Mutating an antibody Fv against an RHS repeat protein

The target is an RHS repeat domain-containing protein from Desulfocucumis palustris, possibly a single domain of it: DLNNNTITYGYEGDLLTGVTDTAGRTTAITYNQENKISNIKDQRENPTSYTYDSEGNLETVTDPMGYITRYGYDANHNLVEVTSPAGTKYRLSYDAEGHLTGAADGLNNTTEFTWNFQDGLSELTDP

The starting Fv has these heavy (HC) and light (LC) variable domains: VH: QVQLQHSGGGLEQPGGSLRISCAASGFTFSKYWMSWVRQAPGKGLQWVSTILPDGISKHYADSVRGRFTVSRDTSKNMVYLQMNSLRVEDTALYYCVKVYDYFDFWGQGTLVTVSS VL: DIQMTQSPATLSVSPGETVTLSCRASQSITDYVAWYRHKAGQAPMILVSGASSRESGAPARFSGSGYGTEFTLTITSLQSEDFAVYYCLQYFPALFTFGQGTKVEVK

Predicted complex (target, then binder):
Amino acid sequence: DLNNNTITYGYEGDLLTGVTDTAGRTTAITYNQENKISNIKDQRENPTSYTYDSEGNLETVTDPMGYITRYGYDANHNLVEVTSPAGTKYRLSYDAEGHLTGAADGLNNTTEFTWNFQDGLSELTDP
Amino acid sequence: QVQLQHSGGGLEQPGGSLRISCAASGFTFSKYWMSWVRQAPGKGLQWVSTILPDGISKHYADSVRGRFTVSRDTSKNMVYLQMNSLRVEDTALYYCVKVYDYFDFWGQGTLVTVSS
Amino acid sequence: DIQMTQSPATLSVSPGETVTLSCRASQSITDYVAWYRHKAGQAPMILVSGASSRESGAPARFSGSGYGTEFTLTITSLQSEDFAVYYCLQYFPALFTFGQGTKVEVK
């Protein structure tokens, strides 16, 4: 199969609804009424569910086993708290320009961050 | 004001099927998890099933997995529980429940009786 | 699965007494516990969430406590409407589990 290196993209209107890899395995993407991602079903059909608060910020992520990661925001829509499925709370701090400068758990363990364009915080996309 | 209006219910034989439903109003239905909770005569409360806002992610108690299917219709603000391969132990008052982390608001319930 | 074990199964007490009900989880659930009062013929009423946060419609005589695996509900100065069955609920994952209930009845 000389062309089996093709990745295929499925759409419903302008919304990406499926990605099929070179092995024919499909990831399915479903959207809510505000056109935000509400479910991603992985290639083994395991669903991850996404919910949003009234401001449109990502509020929860529920994994296929039902475990929930929760996200809290301040009045400026900055992410200020992450609660892991184990219940550990991480509090996030920002500088005056809105860059993440620190994360602290409830036991005063503090991780400091230098934000750049390539870091993983781009992966917590806030619509 | 939050309201959960039950419908369906009734008598069925073991091995039969029944669908019960719940009409929601007074809140933004599409934003909330919905659950079914039941109580058999003389027994405690038992969680049965939950459906997440996406209408895709569903969870079931072991005692009903494979026999019951929960679904929702956001355009009609409806939650359904399709109960197949019914057993006598499925006899219970079934509550539809609005979920916000925990069971926030309960309907009044509908009775399902499974007997020969 | 997370199992919730309530004790005692039945508690016989007089009005005006203070009682403490217990609930034990089979694994740590941090503070993801809610308590419900269930009177016959009515839908359950939430009393406490987050192990210790009294819900706005719940009378002040109800208080909850606990973290991890051990949880309690305390009812001070029992009233006539408090003779009912009480349930704890874990809501740690989306696989909710009730305890088997504690019946509080008049002595």

Numbering is sequential along each chain. Antibody residues carry HC or LC, and unprefixed residues are the target's. All structures and binding effects here come from evaluating computer models of the interface, not from measurement.

The site is mostly β-strand, edged by loops. At the start, CDR-H2 lies over T30, S38, N39, S49, T51 and T62, while CDR-L3 meets G66, Y67 and A86. HC K31 forms a salt bridge with E34, and HC D101 forms one with R70. The best design so far serves as the template for each mutant.

Mutant 1. HC D54Q with LC Q27N is predicted to bind much more weakly. In the template, HC D54 rests against S38 and N39 and hydrogen-bonds to N39 and S49, whereas LC Q27 makes no consistent contact. The mutant has no reliable binding geometry. The likelier cause is the longer, neutral glutamine fitting that polar patch poorly, though the two mutations are not separated.

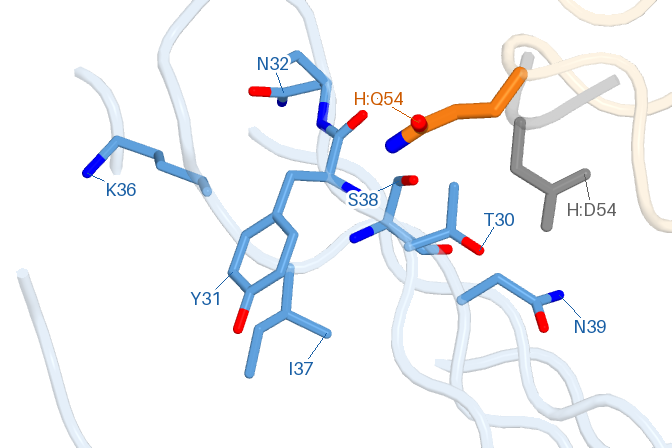
HC D54Q overlaid on the template's pose near S38 and N39, with the old side chain gray, the new one orange and target residues blue. Here and below, any dashes link polar atoms that lie close in one sampled model; only those that persist from model to model count as bonds in the text.

Mutant 2. Pairing HC D54L with HC Y100F is predicted to impair binding severely, and the model cannot place the Fv with confidence. Leucine has no side-chain atoms able to replace the aspartate's hydrogen bonds to N39 and S49. HC Y100 only grazes E59 in this template, so I suspect position 54 more.

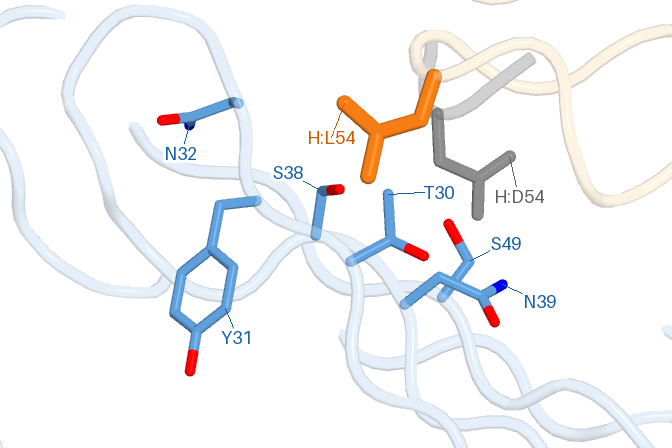
HC D54L overlaid on the template's pose beside S38, N39 and S49.

Mutant 3. With HC W33Q and LC Y32W, the Fv is predicted to bind far more weakly. The template packs HC W33 against I68 and LC Y32 against R70, but the mutant finds no dependable pose. Glutamine gives up a broad aromatic surface and tryptophan may crowd R70, so either could be responsible.

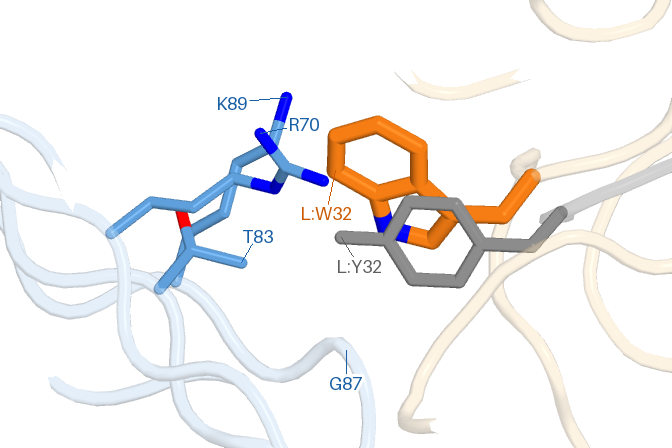
LC Y32W with R70, T83, G87 and K89.

Mutant 4. LC Y91F plus LC A94P is predicted to impair binding heavily. LC Y91 only brushes R70, but LC A94 sits on G66 and shares a main-chain hydrogen bond with it. Proline lacks an amide hydrogen and restricts the backbone, which could break that pairing. The mutant's placement is too uncertain to confirm this.

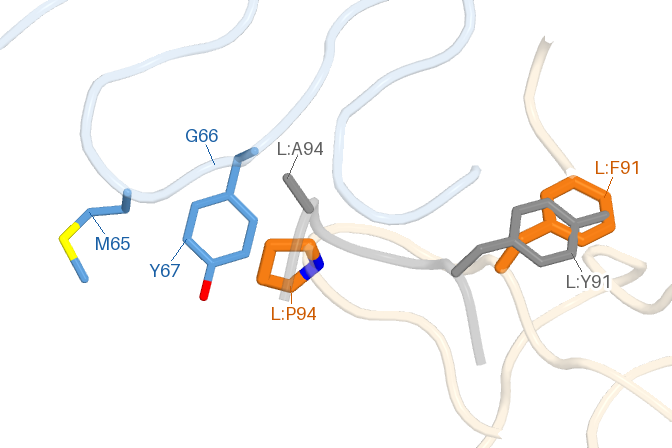
LC A94P and LC Y91F near M65, G66 and Y67.

Mutant 5. LC F92W and LC P93S together are predicted to bind much more tightly. Where LC F92 touched A86, the tryptophan spreads over T83, S84, P85 and G87, and its backbone hydrogen-bonds to R70. LC P93 lay against Y67, while the serine only skims G66 and I68. The larger ring may help, or removing proline may let CDR-L3 settle closer. This becomes the template.

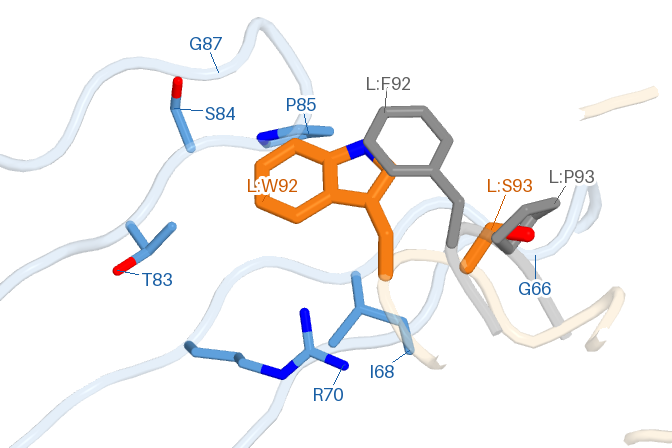
LC F92W and LC P93S with G66, I68, R70, T83, S84, P85 and G87.

Mutant 6. HC S57T with LC Y32H is predicted to bind far more weakly, and no convincing pose emerges. HC S57 hydrogen-bonds to N39, and LC Y32 now packs against both R70 and T83. Threonine keeps the hydroxyl but adds a methyl that may not fit, while histidine offers a smaller, more polar ring.

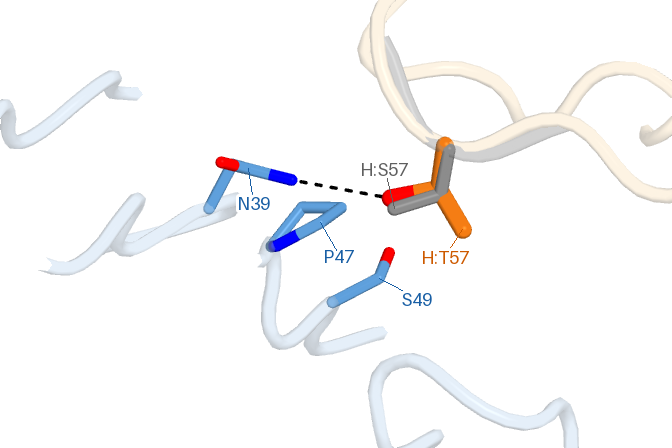
HC S57T near N39, P47 and S49.

Mutant 7. Combining HC S57A and HC Y100F is predicted to impair binding. The alanine loses the hydrogen bond to N39 and makes only glancing contact with N39, P47 and S49. HC Y100 packs against and hydrogen-bonds to E59 in this template, but phenylalanine holds no lasting contact. HC D54 also slips off S38. Each mutation removes a hydroxyl, suggesting that at least one of them matters.

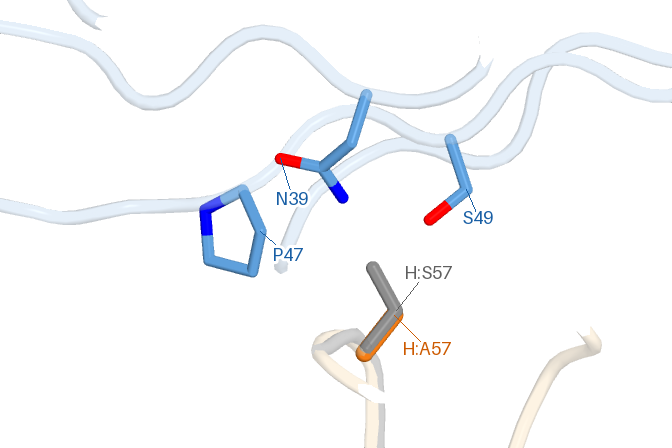
HC S57A with N39, P47 and S49.

Mutant 8. The pair HC I56V and HC S57Y is predicted to bind much more weakly. The Fv docks differently: position 56 leaves T30 and N39 and scarcely reaches Y67, while position 57 trades its bond to N39 for packing against Y67, P85 and A86. A tyrosine may simply be too large for the serine's place.

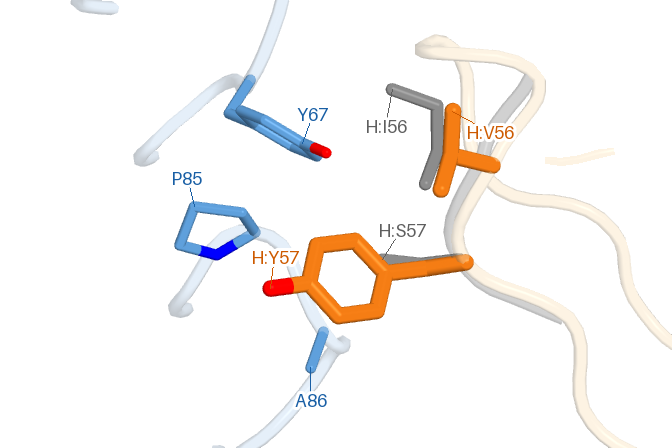
HC S57Y and HC I56V near Y67, P85 and A86, with the template overlaid on the new pose.

Mutant 9. LC D31E with the reversion LC W92F is predicted to improve binding. Glutamate keeps the salt bridge that aspartate made with K89, although it comes close to the like-charged E81. Phenylalanine covers P85, A86 and G87, giving up T83 and S84 but keeping the backbone bond to R70, so that bond does not need tryptophan. The longer acid may reach K89 more comfortably, but the contacts do not clearly explain the gain. Both mutations pass into the template.

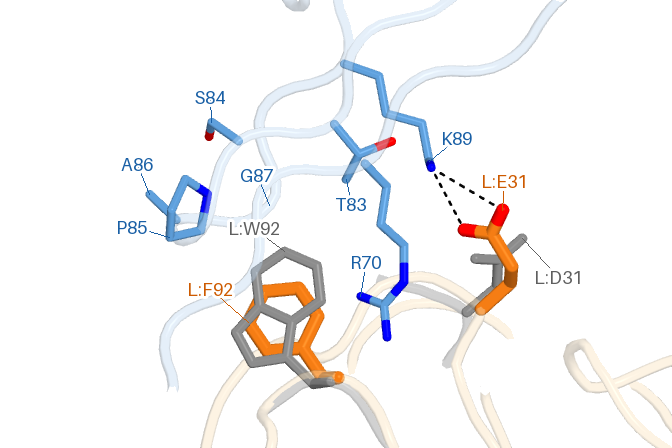
LC W92F and LC D31E with R70, P85, A86, G87 and K89.

Mutant 10. HC W33Y plus HC D54L is predicted to impair binding greatly. In the template, HC W33 now lies on T51 and T62, and HC D54 still bonds to N39 and S49. The mutant moves elsewhere, with the tyrosine bonding to the backbone of W115 and the leucine contacting E112 through packing and its own backbone. As in mutant 2, losing the aspartate may unseat CDR-H2.

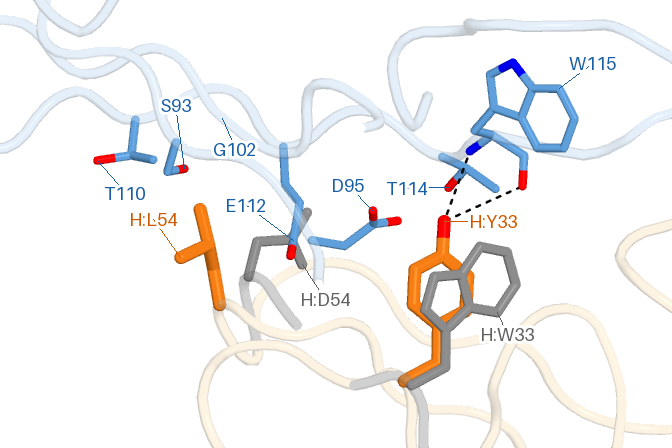
HC D54L and HC W33Y near E112 and W115, with the template overlaid on the new pose.

Mutant 11. Carrying HC P53L and LC Y91S, the Fv is predicted to bind much more weakly and has no well-defined pose. HC P53 packs against T51 and probably shapes the turn that presents HC D54. LC Y91 bonds to R70 through its backbone, which serine could also do, but the ring may support the loop.

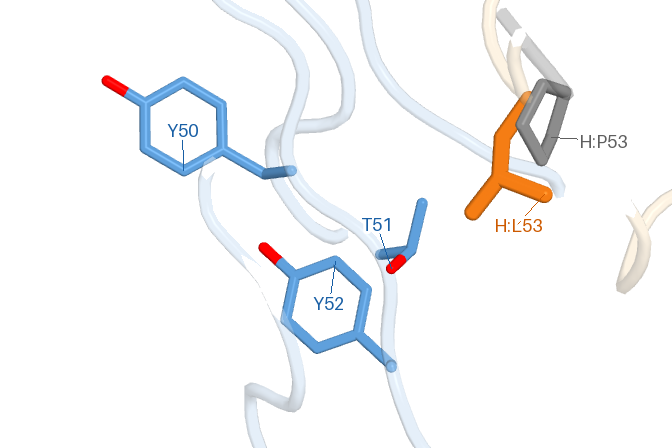
HC P53L overlaid on the template's pose beside Y50, T51 and Y52.

Mutant 12. HC Y100E and LC E31H are predicted to impair binding sharply. The glutamate loses the tyrosine's hydrogen bond to E59, an acid likely to repel it. The mostly neutral histidine gives up the salt bridge and hardly reaches K89, and HC W33 loses T62 as well. Relieving the like-charge contact with E81 apparently does not compensate.

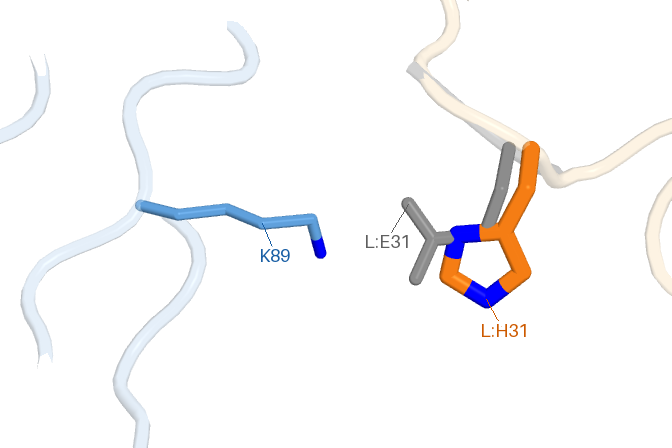
LC E31H beside K89.

Mutant 13. HC L52S with HC I56V is predicted to leave binding essentially unchanged, and the template is kept. Serine gives up the leucine's packing on T62 and lightly touches N39 and S49, while valine still covers T30 and N39. HC D54 switches a hydrogen bond from N39 to S38 and trades packing on S38 for T30. HC W33 gains S49 as HC P53 loses T51, so gains may offset losses. This tolerance also points to the tyrosine as the main problem in mutant 8.

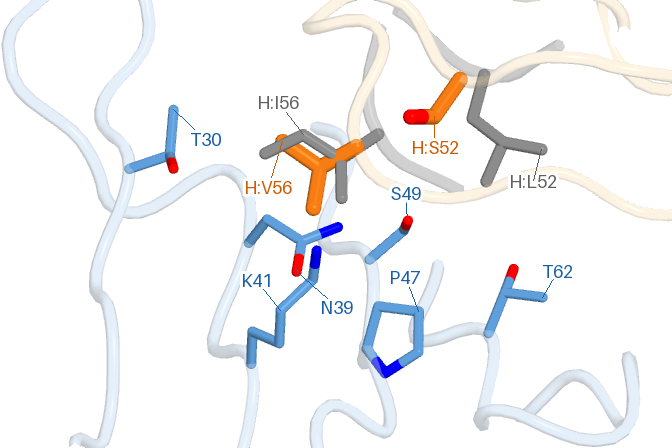
HC I56V and HC L52S with T30, N39, S49 and T62.

Mutant 14. Together, HC D54H and HC S57V are predicted to bind far more weakly, with no trustworthy pose. Both original residues hydrogen-bond to N39. Valine's side chain cannot, and histidine is bulkier than aspartate and lacks its negative charge, so the polar network probably fails.

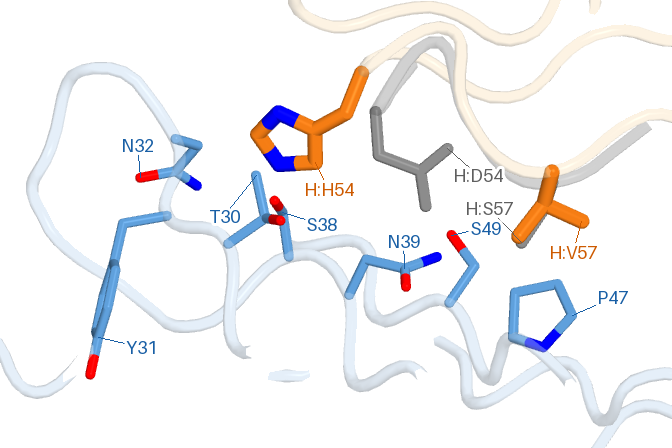
HC D54H and HC S57V overlaid on the template's pose near S38, N39, P47 and S49.

Mutant 15. HC Y100K with LC F92R is predicted to impair binding. Despite its complementary charge, lysine does not keep the contact with E59. Arginine retains the backbone bond to R70 and the packing on A86, and bonds to the backbone of P85, but no longer packs against P85 or G87. HC D101 also loses its salt bridge with R70, perhaps because the added positive charges disturb that pairing.

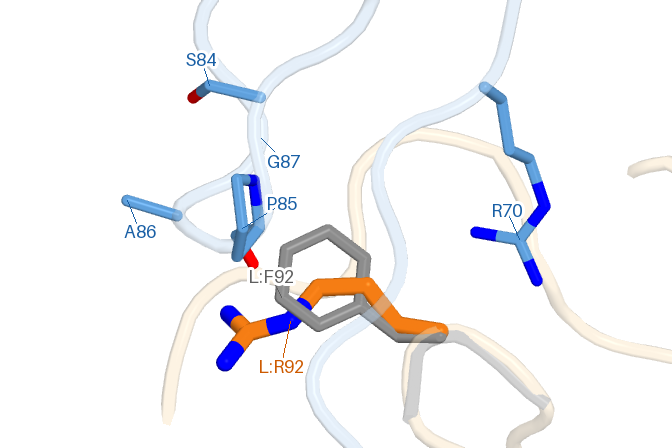
LC F92R with R70, S84, P85, A86 and G87.

The best design overall is mutant 9, which differs from the start only by LC D31E and LC P93S: VH: QVQLQHSGGGLEQPGGSLRISCAASGFTFSKYWMSWVRQAPGKGLQWVSTILPDGISKHYADSVRGRFTVSRDTSKNMVYLQMNSLRVEDTALYYCVKVYDYFDFWGQGTLVTVSS VL: DIQMTQSPATLSVSPGETVTLSCRASQSITEYVAWYRHKAGQAPMILVSGASSRESGAPARFSGSGYGTEFTLTITSLQSEDFAVYYCLQYFSALFTFGQGTKVEVK

It has a confidently modelled interface and is predicted to bind much more tightly than the starting Fv, although neither mutation is tested alone.

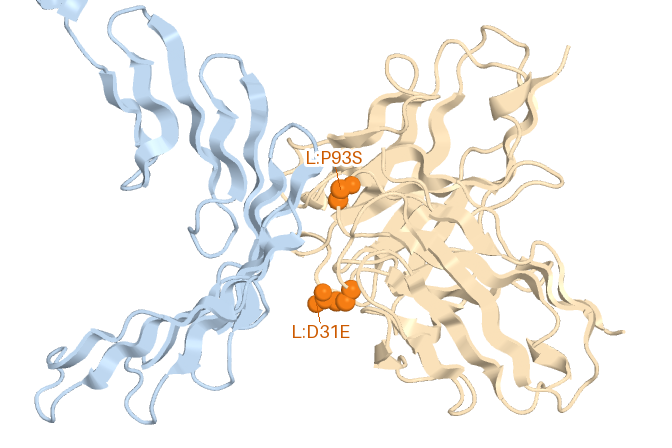
The final complex, with the target pale blue, the Fv pale orange and the side chains that differ from the start as orange spheres.

Because every mutant is a double, preferences at single positions remain inferences. Against the polar strands around N39 and S49, the predictions favor small hydrogen-bonding residues, namely aspartate at HC 54 and serine at HC 57. They also favor keeping HC P53 and HC W33 over T51 and T62, and tyrosine at HC 100 for E59. HC 52 and HC 56 tolerate the smaller serine and valine.

On the light chain, the favored pattern is an acid at LC 31 for K89, tyrosines at LC 32 and LC 91 near R70, and an aromatic ring at LC 92 over P85 to G87. Serine at LC 93 and alanine at LC 94 accompany a CDR-L3 backbone that bonds to R70 and G66. The salt bridges from HC K31 to E34 and HC D101 to R70 complete the interface. The models argue against replacing HC D54, adding bulk at HC 57, placing proline at LC 94, or swapping the rings at HC 100 and LC 92 for charged side chains.